A lone phenylalanine sits in a loop amid the many arginines of the site on our target, a YlxR family protein from Micrococcaceae.

Target sequence: MARTTREGGDGARMKLHQQRTCIGCRTITSKNELLRWVLNEGTPLRAVSLDLQGSAFGRGTWTHGTQKCVRQAVQRKAFARAFRSAVDDSQVVQEFTAYEDQLAARQQSGKHDESGSEI

Starting minibinder, 93 residues: MSFRERIEREINRLMHILQDIFMSIEDLKLRRFYALGGQDTPEETEEYRRRGLLPSEEEKREARRYYNEDIRYFENLYRYYYRKYQEAVRLLQ

The two are predicted to dock like this:
Amino acid sequence: MARTTREGGDGARMKLHQQRTCIGCRTITSKNELLRWVLNEGTPLRAVSLDLQGSAFGRGTWTHGTQKCVRQAVQRKAFARAFRSAVDDSQVVQEFTAYEDQLAARQQSGKHDESGSEI
Amino acid sequence: MSFRERIEREINRLMHILQDIFMSIEDLKLRRFYALGGQDTPEETEEYRRRGLLPSEEEKREARRYYNEDIRYFENLYRYYYRKYQEAVRLLQ
């Protein structure tokens, strides 16, 4: 092949490798800014579930970690589109809300301790 | 670390690389689907049609060329790492 590293540029292609599409809003961004969703073949069968570690093998898809993007993905049936099959996305919003509540609980604990010392 | 342990670690590394490339290809296919006017539901597609938001035939041809080029690149990269994976597996046989 006569092509060199300038065939699309290795830097540009590595950037594409690290980017993913949020299926809620369809924006392309760094996968580090997105939550990964996978199919849990265990229980319940073919349920869409959150993969916080990003380490599960198999097909995955991504959303922003916001109620807007998660709800839009469910409302638009985007998980079925992304997984190219029928899926059970009935627990997705509930699972994200539980995750969101966990984050808020940690943040709230820190805020209350800190705010007591400032005007 | 033994020879066998080193090869097993390399196989695991290659499996993760292959997984990432596969997902990059699938994401590019998703981007292509939307660029060609695809929507998540038929109802949304019809709304886009009424609003004149669907791409022209020329825009579709350009999108196919654009994304197919990147997909081909990553498919070639997948084949390269898959060959390395096969070689590593053979060393444990």

The binder's first helix runs from target F57 past target T21 to target R26, which the following loop and helix 2 also reach. Helix 3 meets target R13. All structures and binding effects here are computed estimates, with no experimental test behind them. Each step mutates the baseline, meaning the best binder so far.

Step 1. In helix 1, binder L30 rests on target T21, and binder Y34 on target R26. After L30K and Y34E, does predicted binding go down?

Result: Yes, sharply. The variant has no reliable placement on the target. Charged replacements may spoil the packing, but their separate effects are unknown.

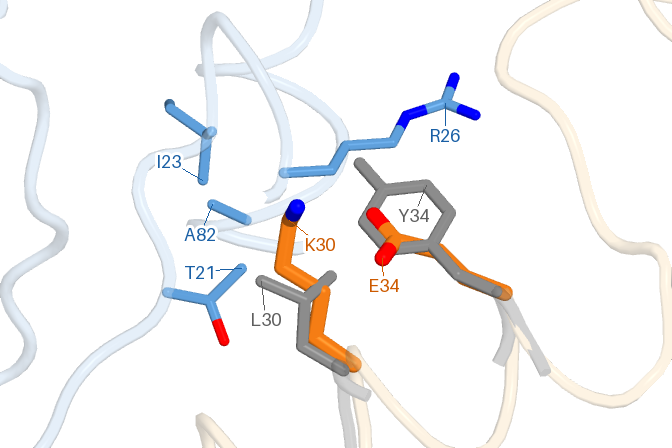
L30K and Y34E overlaid on the baseline pose near target T21 and R26, with old side chains gray, new ones orange and target residues blue. Each close-up shows one of several predicted models, with close polar atoms joined by dashes; the text goes by what most predictions agree on, which may be fewer bonds.

Step 2. Binder M15 touches target F57, binder D20 bonds with target R20 and K31, and binder L30 meets target T21. Would adopting M15I, D20E and L30A improve predicted binding?

Result: No, it is a setback. The binder's position becomes uncertain. Reduced nonpolar contact is one possible cause.

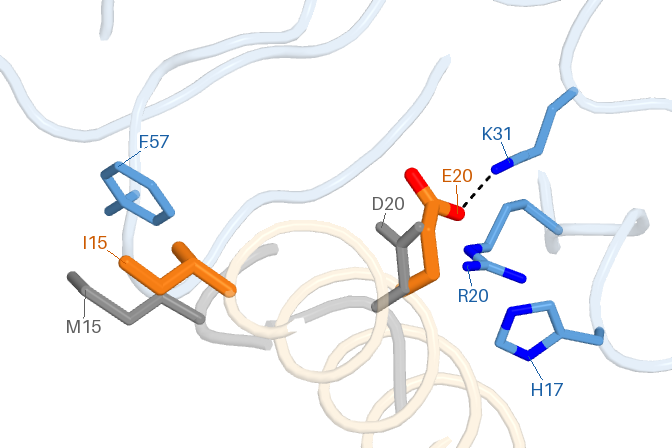
D20E and M15I near target H17, R20, K31 and F57.

Step 3. Binder M23 lies against target R59, G60 and W62, binder D27 hydrogen-bonds to target T21, and binder F33 touches target R81. Do M23A, D27P and F33Y weaken predicted binding?

Result: Yes, greatly. No dependable complex emerges. Proline may disrupt helix 1, though the other mutations could contribute.

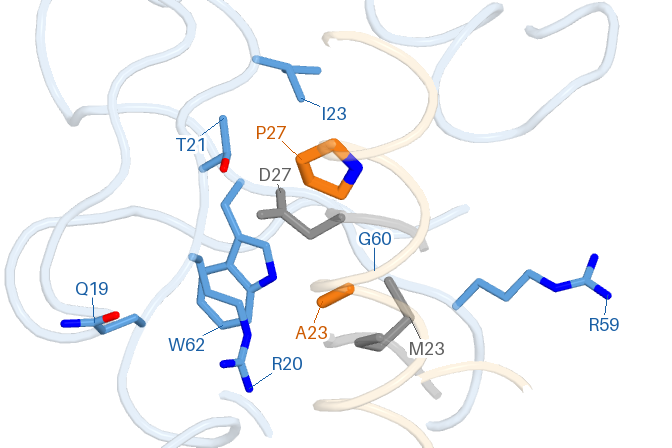
M23A and D27P near target T21, R59, G60 and W62.

Step 4. Binder D20 forms a salt bridge with target K31, and its backbone bonds to target R20. Does D20N affect predicted binding?

Result: It doesn't appear to, so the baseline stays. Asparagine keeps the backbone bond and hydrogen-bonds to target H17, R20 and K31, perhaps offsetting the lost charge pair.

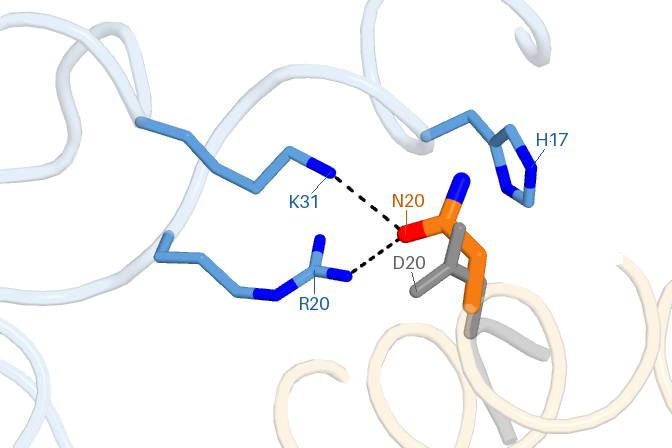
D20N beside target H17, R20 and K31.

Step 5. Binder D20 pairs with target K31, binder D27 bonds to target T21, and binder F74, in helix 3, touches target R13 and H17. After D20E, D27T and F74P, does modelled binding fall?

Result: Yes, steeply. The model cannot place this variant confidently. Lost hydrogen bonds and a distorted helix 3 are both plausible causes.

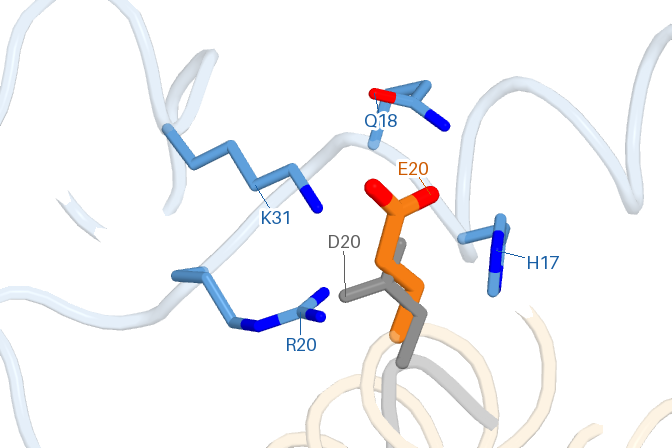
D20E overlaid on the baseline pose near target H17, R20 and K31.

Step 6. Binder I21 and K29 graze target H17 and R84, respectively, while binder F22 leans on target R59. Would switching to I21W, F22Y and K29R improve predicted binding?

Result: No, it is a lateral change and is not kept. The tryptophan contacts target M14 and H17, and the tyrosine hydrogen-bonds to target R59. Binder D20 loses both its bonds, possibly cancelling those gains.

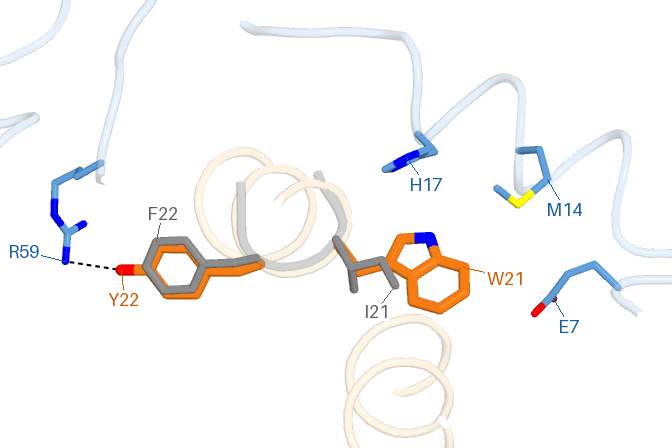
I21W and F22Y near target M14, H17 and R59.

Step 7. Binder D27 nestles against target R20 and T21, hydrogen-bonding to the latter's backbone and side chain. Does D27T alone weaken predicted binding?

Result: Yes, severely. No trustworthy arrangement is found. Threonine probably cannot reproduce the carboxylate's bonds, and it offers no negative charge to the neighboring arginine.

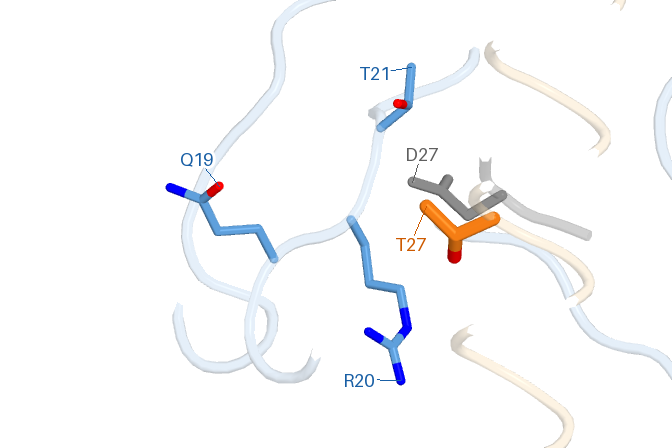
D27T beside target Q19, R20 and T21.

Step 8. Binder F22 touches target R59, binder R31 bonds to target Q19 and T21, and binder E44, in helix 2, pairs with target R26. Do F22E, R31L and E44D affect computed binding?

Result: They seem to: it weakens greatly. The new contacts are uncertain. Leucine cannot make arginine's side-chain hydrogen bonds, and aspartate may fall short of target R26, but no cause is isolated.

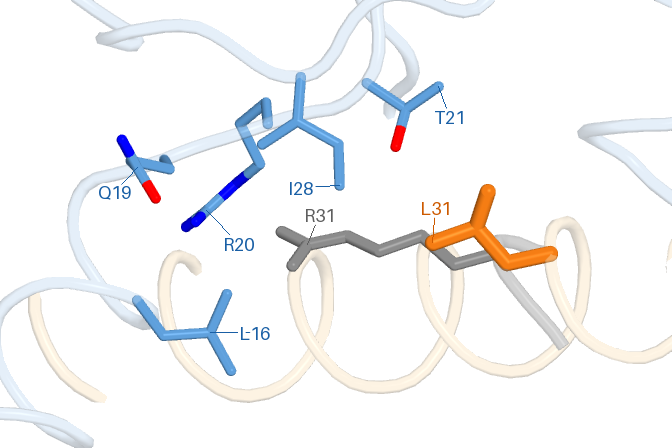
R31L near target Q19, T21 and I28.

Step 9. Binder K29 brushes target R84, and binder Y73, in helix 3, rests on target R13. After K29E and Y73R, does predicted binding go down?

Result: No, it goes up, and this variant becomes the baseline. Neither new residue holds a steady target contact. Binder M23 shifts from target R59 and G60 to target R36, and binder D20 loses its backbone bond. These contacts do not explain the gain.

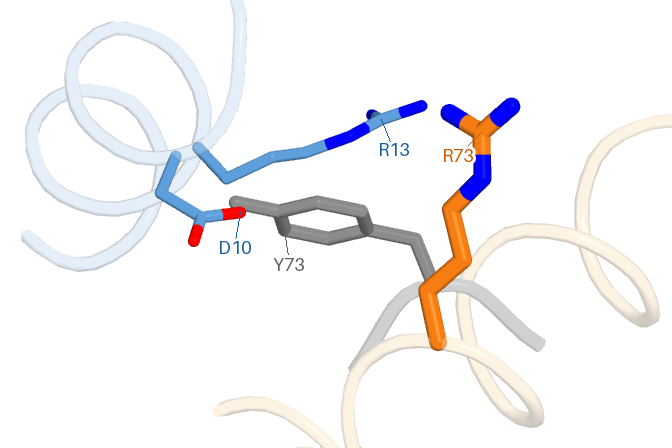
Y73R near target D10 and R13.

Step 10. Binder F33 touches target R81, while binder D40, in the loop, pairs with target R26 and touches target A78. Would taking F33H and D40Y improve predicted binding?

Result: No, it is a major setback. The complex is too uncertain to interpret. Either poorer packing or the missing salt bridge could matter.

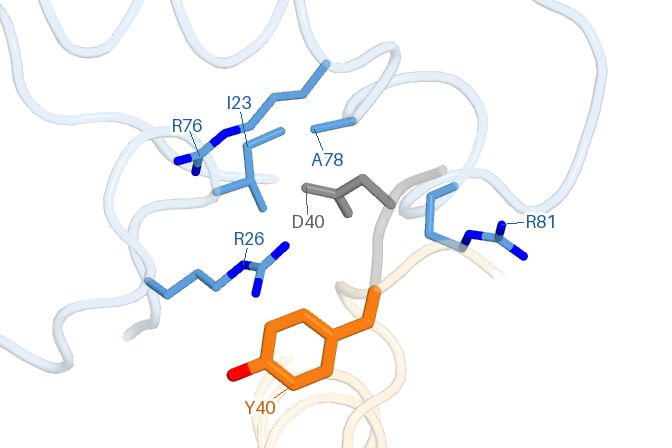
D40Y overlaid on the baseline pose near target R26, R76, A78 and R81.

Step 11. Binder E26 forms a salt bridge with target R59 and bonds to the backbone of target G60. Does E26P weaken modelled binding?

Result: Yes, greatly. No convincing placement remains. Proline removes the acid and probably bends helix 1, and either could be responsible.

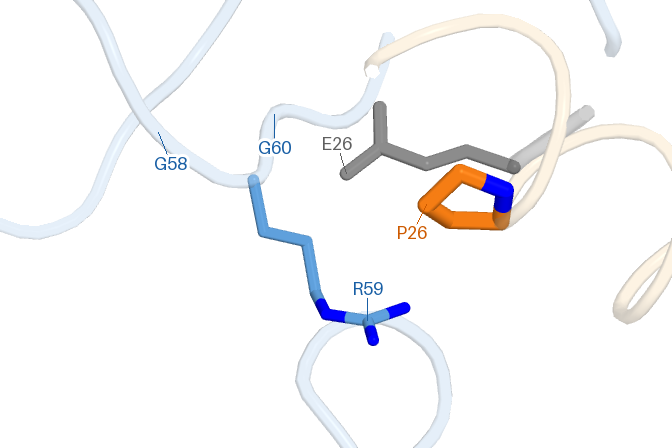
E26P beside target G58, R59 and G60.

Step 12. Binder M23 touches target R36, binder S24 touches target H17, and binder R73 has no steady partner. Do M23D, S24D and R73Y affect predicted binding?

Result: They seem to: it improves, and all three enter the baseline. Binder D23 forms a salt bridge with target R36. Binder D24 pairs with target R20 and hydrogen-bonds to target H17, and the restored tyrosine meets target R13 again. Acids plausibly suit this basic patch, though no mutation can take sole credit.

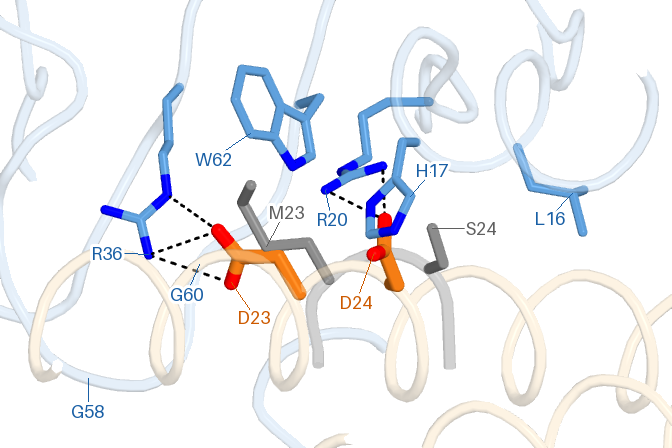
M23D and S24D near target H17, R20 and R36.

Step 13. Binder R31 contacts target T21 and I28, binder Y34 contacts target R26 and R81, and binder E69 skims target R13. After R31S, Y34A and E69Y, does predicted binding drop?

Result: Yes, by a wide margin. The binding geometry is unresolved. Shortening two large helix 1 side chains may remove useful packing and hydrogen bonds.

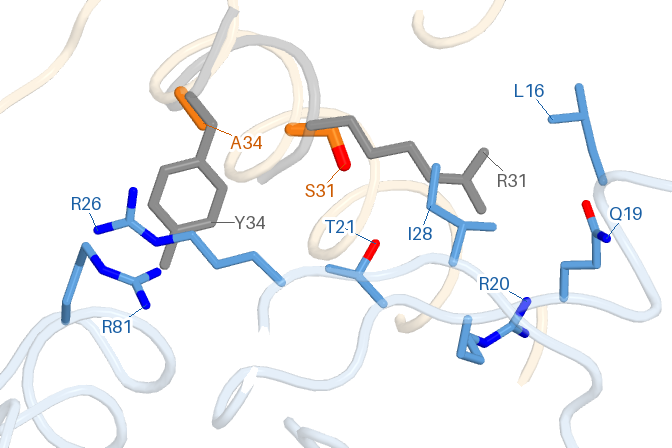
R31S and Y34A overlaid on the baseline pose near target T21, R26, I28 and R81.

Step 14. Binder D23 and D24 pair with target R36 and R20, respectively, and binder Y34 lies against target R26 and R81. Would moving to D23F, D24M and Y34E improve computed binding?

Result: No, it is a large setback. The model offers no credible complex, perhaps because salt bridges and aromatic packing disappear together.

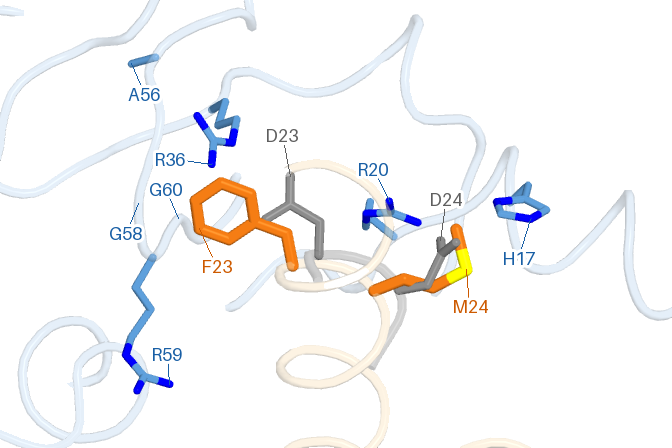
D23F and D24M overlaid on the baseline pose near target H17, R20 and R36.

Step 15. Binder D23 pairs with target R36. Does D23S weaken predicted binding?

Result: No, it looks unaffected, and the baseline keeps aspartate. Serine only grazes target R20 and R36, while binder E26 trades its bridge to target R84 for contacts with target R59 and G60. The position 23 salt bridge seems dispensable, perhaps because neighbors adjust.

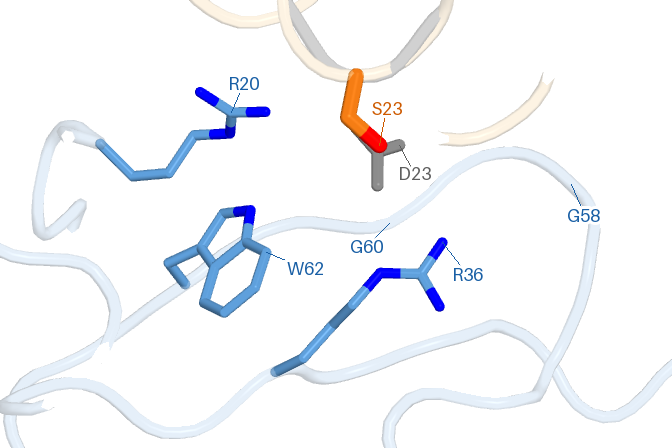
D23S near target R20, R36 and G60.

Step 16. Binder D40 now bridges to target R26, R76 and R81. Binder D70, in helix 3, pairs with target R13 and touches target L16. Do D40Y and D70Y affect predicted binding?

Result: They don't appear to, and neither is kept. Binder Y40 has no steady partner, while binder Y70 lies against target A12, R13 and L16, possibly compensating. This casts suspicion on F33H in step 10, although the backgrounds differ.

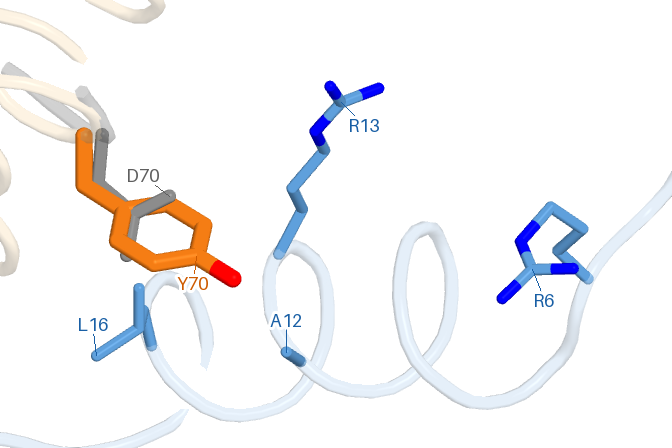
D70Y near target A12, R13 and L16.

Step 17. Binder D70 still has its salt bridge to target R13 and its contact with target L16. After D70N, does predicted binding go down?

Result: No, it goes up, making this the baseline. Asparagine hydrogen-bonds to target R13 and still touches target L16, while binder R31 regains a bond to the backbone of target Q19. A neutral amide apparently suffices here, though why it does better is unclear.

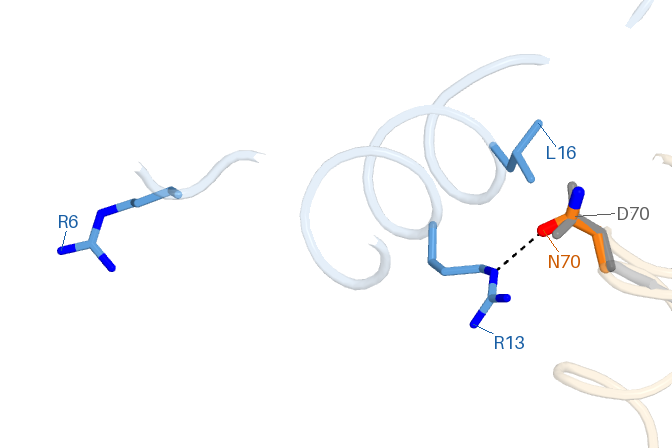
D70N near target R6, R13 and L16.

Step 18. Binder L30 touches target T21, binder Q39 hydrogen-bonds to target R26, and binder Y73 touches target R13. Would adopting L30P, Q39Y and Y73A improve predicted binding?

Result: No, it is a severe setback. The new tyrosine rests on target R26, but the proline and alanine make no steady contacts. The binder shifts, and its D24 and L28 lose target H17 and L16, respectively. Proline may distort helix 1, compounding the lost packing.

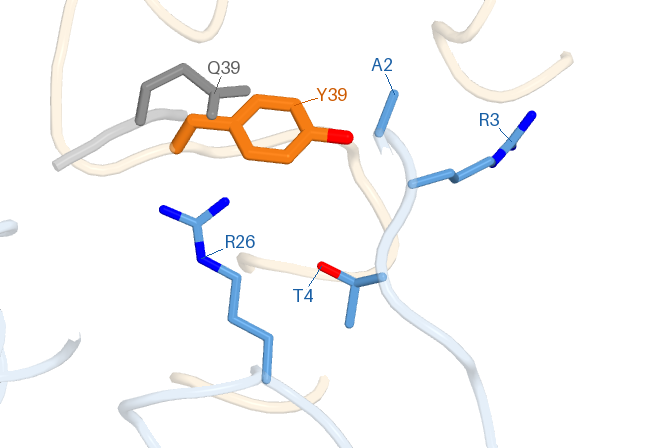
Q39Y near target A2, R3, T4 and R26.

The best design comes from step 17. It carries M23D, S24D, K29E and D70N, has a confidently modelled interface, and is predicted to bind far better than the start.

Final sequence: MSFRERIEREINRLMHILQDIFDDIEDLELRRFYALGGQDTPEETEEYRRRGLLPSEEEKREARRYYNENIRYFENLYRYYYRKYQEAVRLLQ

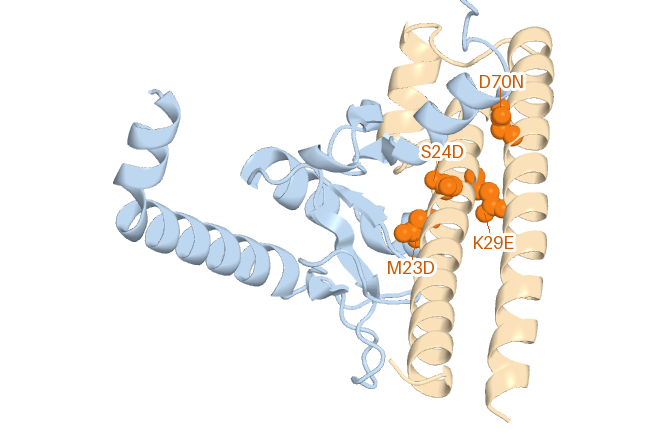
The whole final complex, with the target pale blue, the binder pale orange and side chains that differ from the start as orange spheres.

The predictions favor an intact first helix that presents acids to this arginine-rich site. The clearest case is binder D27, which bonds to target T21 and does not tolerate threonine. In the final model, binder D24 pairs with target R20, binder E26 with target R59 and R84, and binder E29 with target R84. Not every salt bridge is needed: binder position 20 accepts asparagine, 23 accepts serine, and 70 prefers asparagine to aspartate.

Around those acids, the predictions favor keeping large side chains: binder L30 on target T21, binder R31 by target Q19 and I28, and binder aromatics F33 and Y34 on target R81 and R26, although this evidence comes from combined mutations. Binder M15, H16 and Q19 cover target F57, and binder Y73 and F74 cover target R13, with their individual importance untested. The predictions argue against prolines in the contacting helices and against stripping away several packing contacts at once.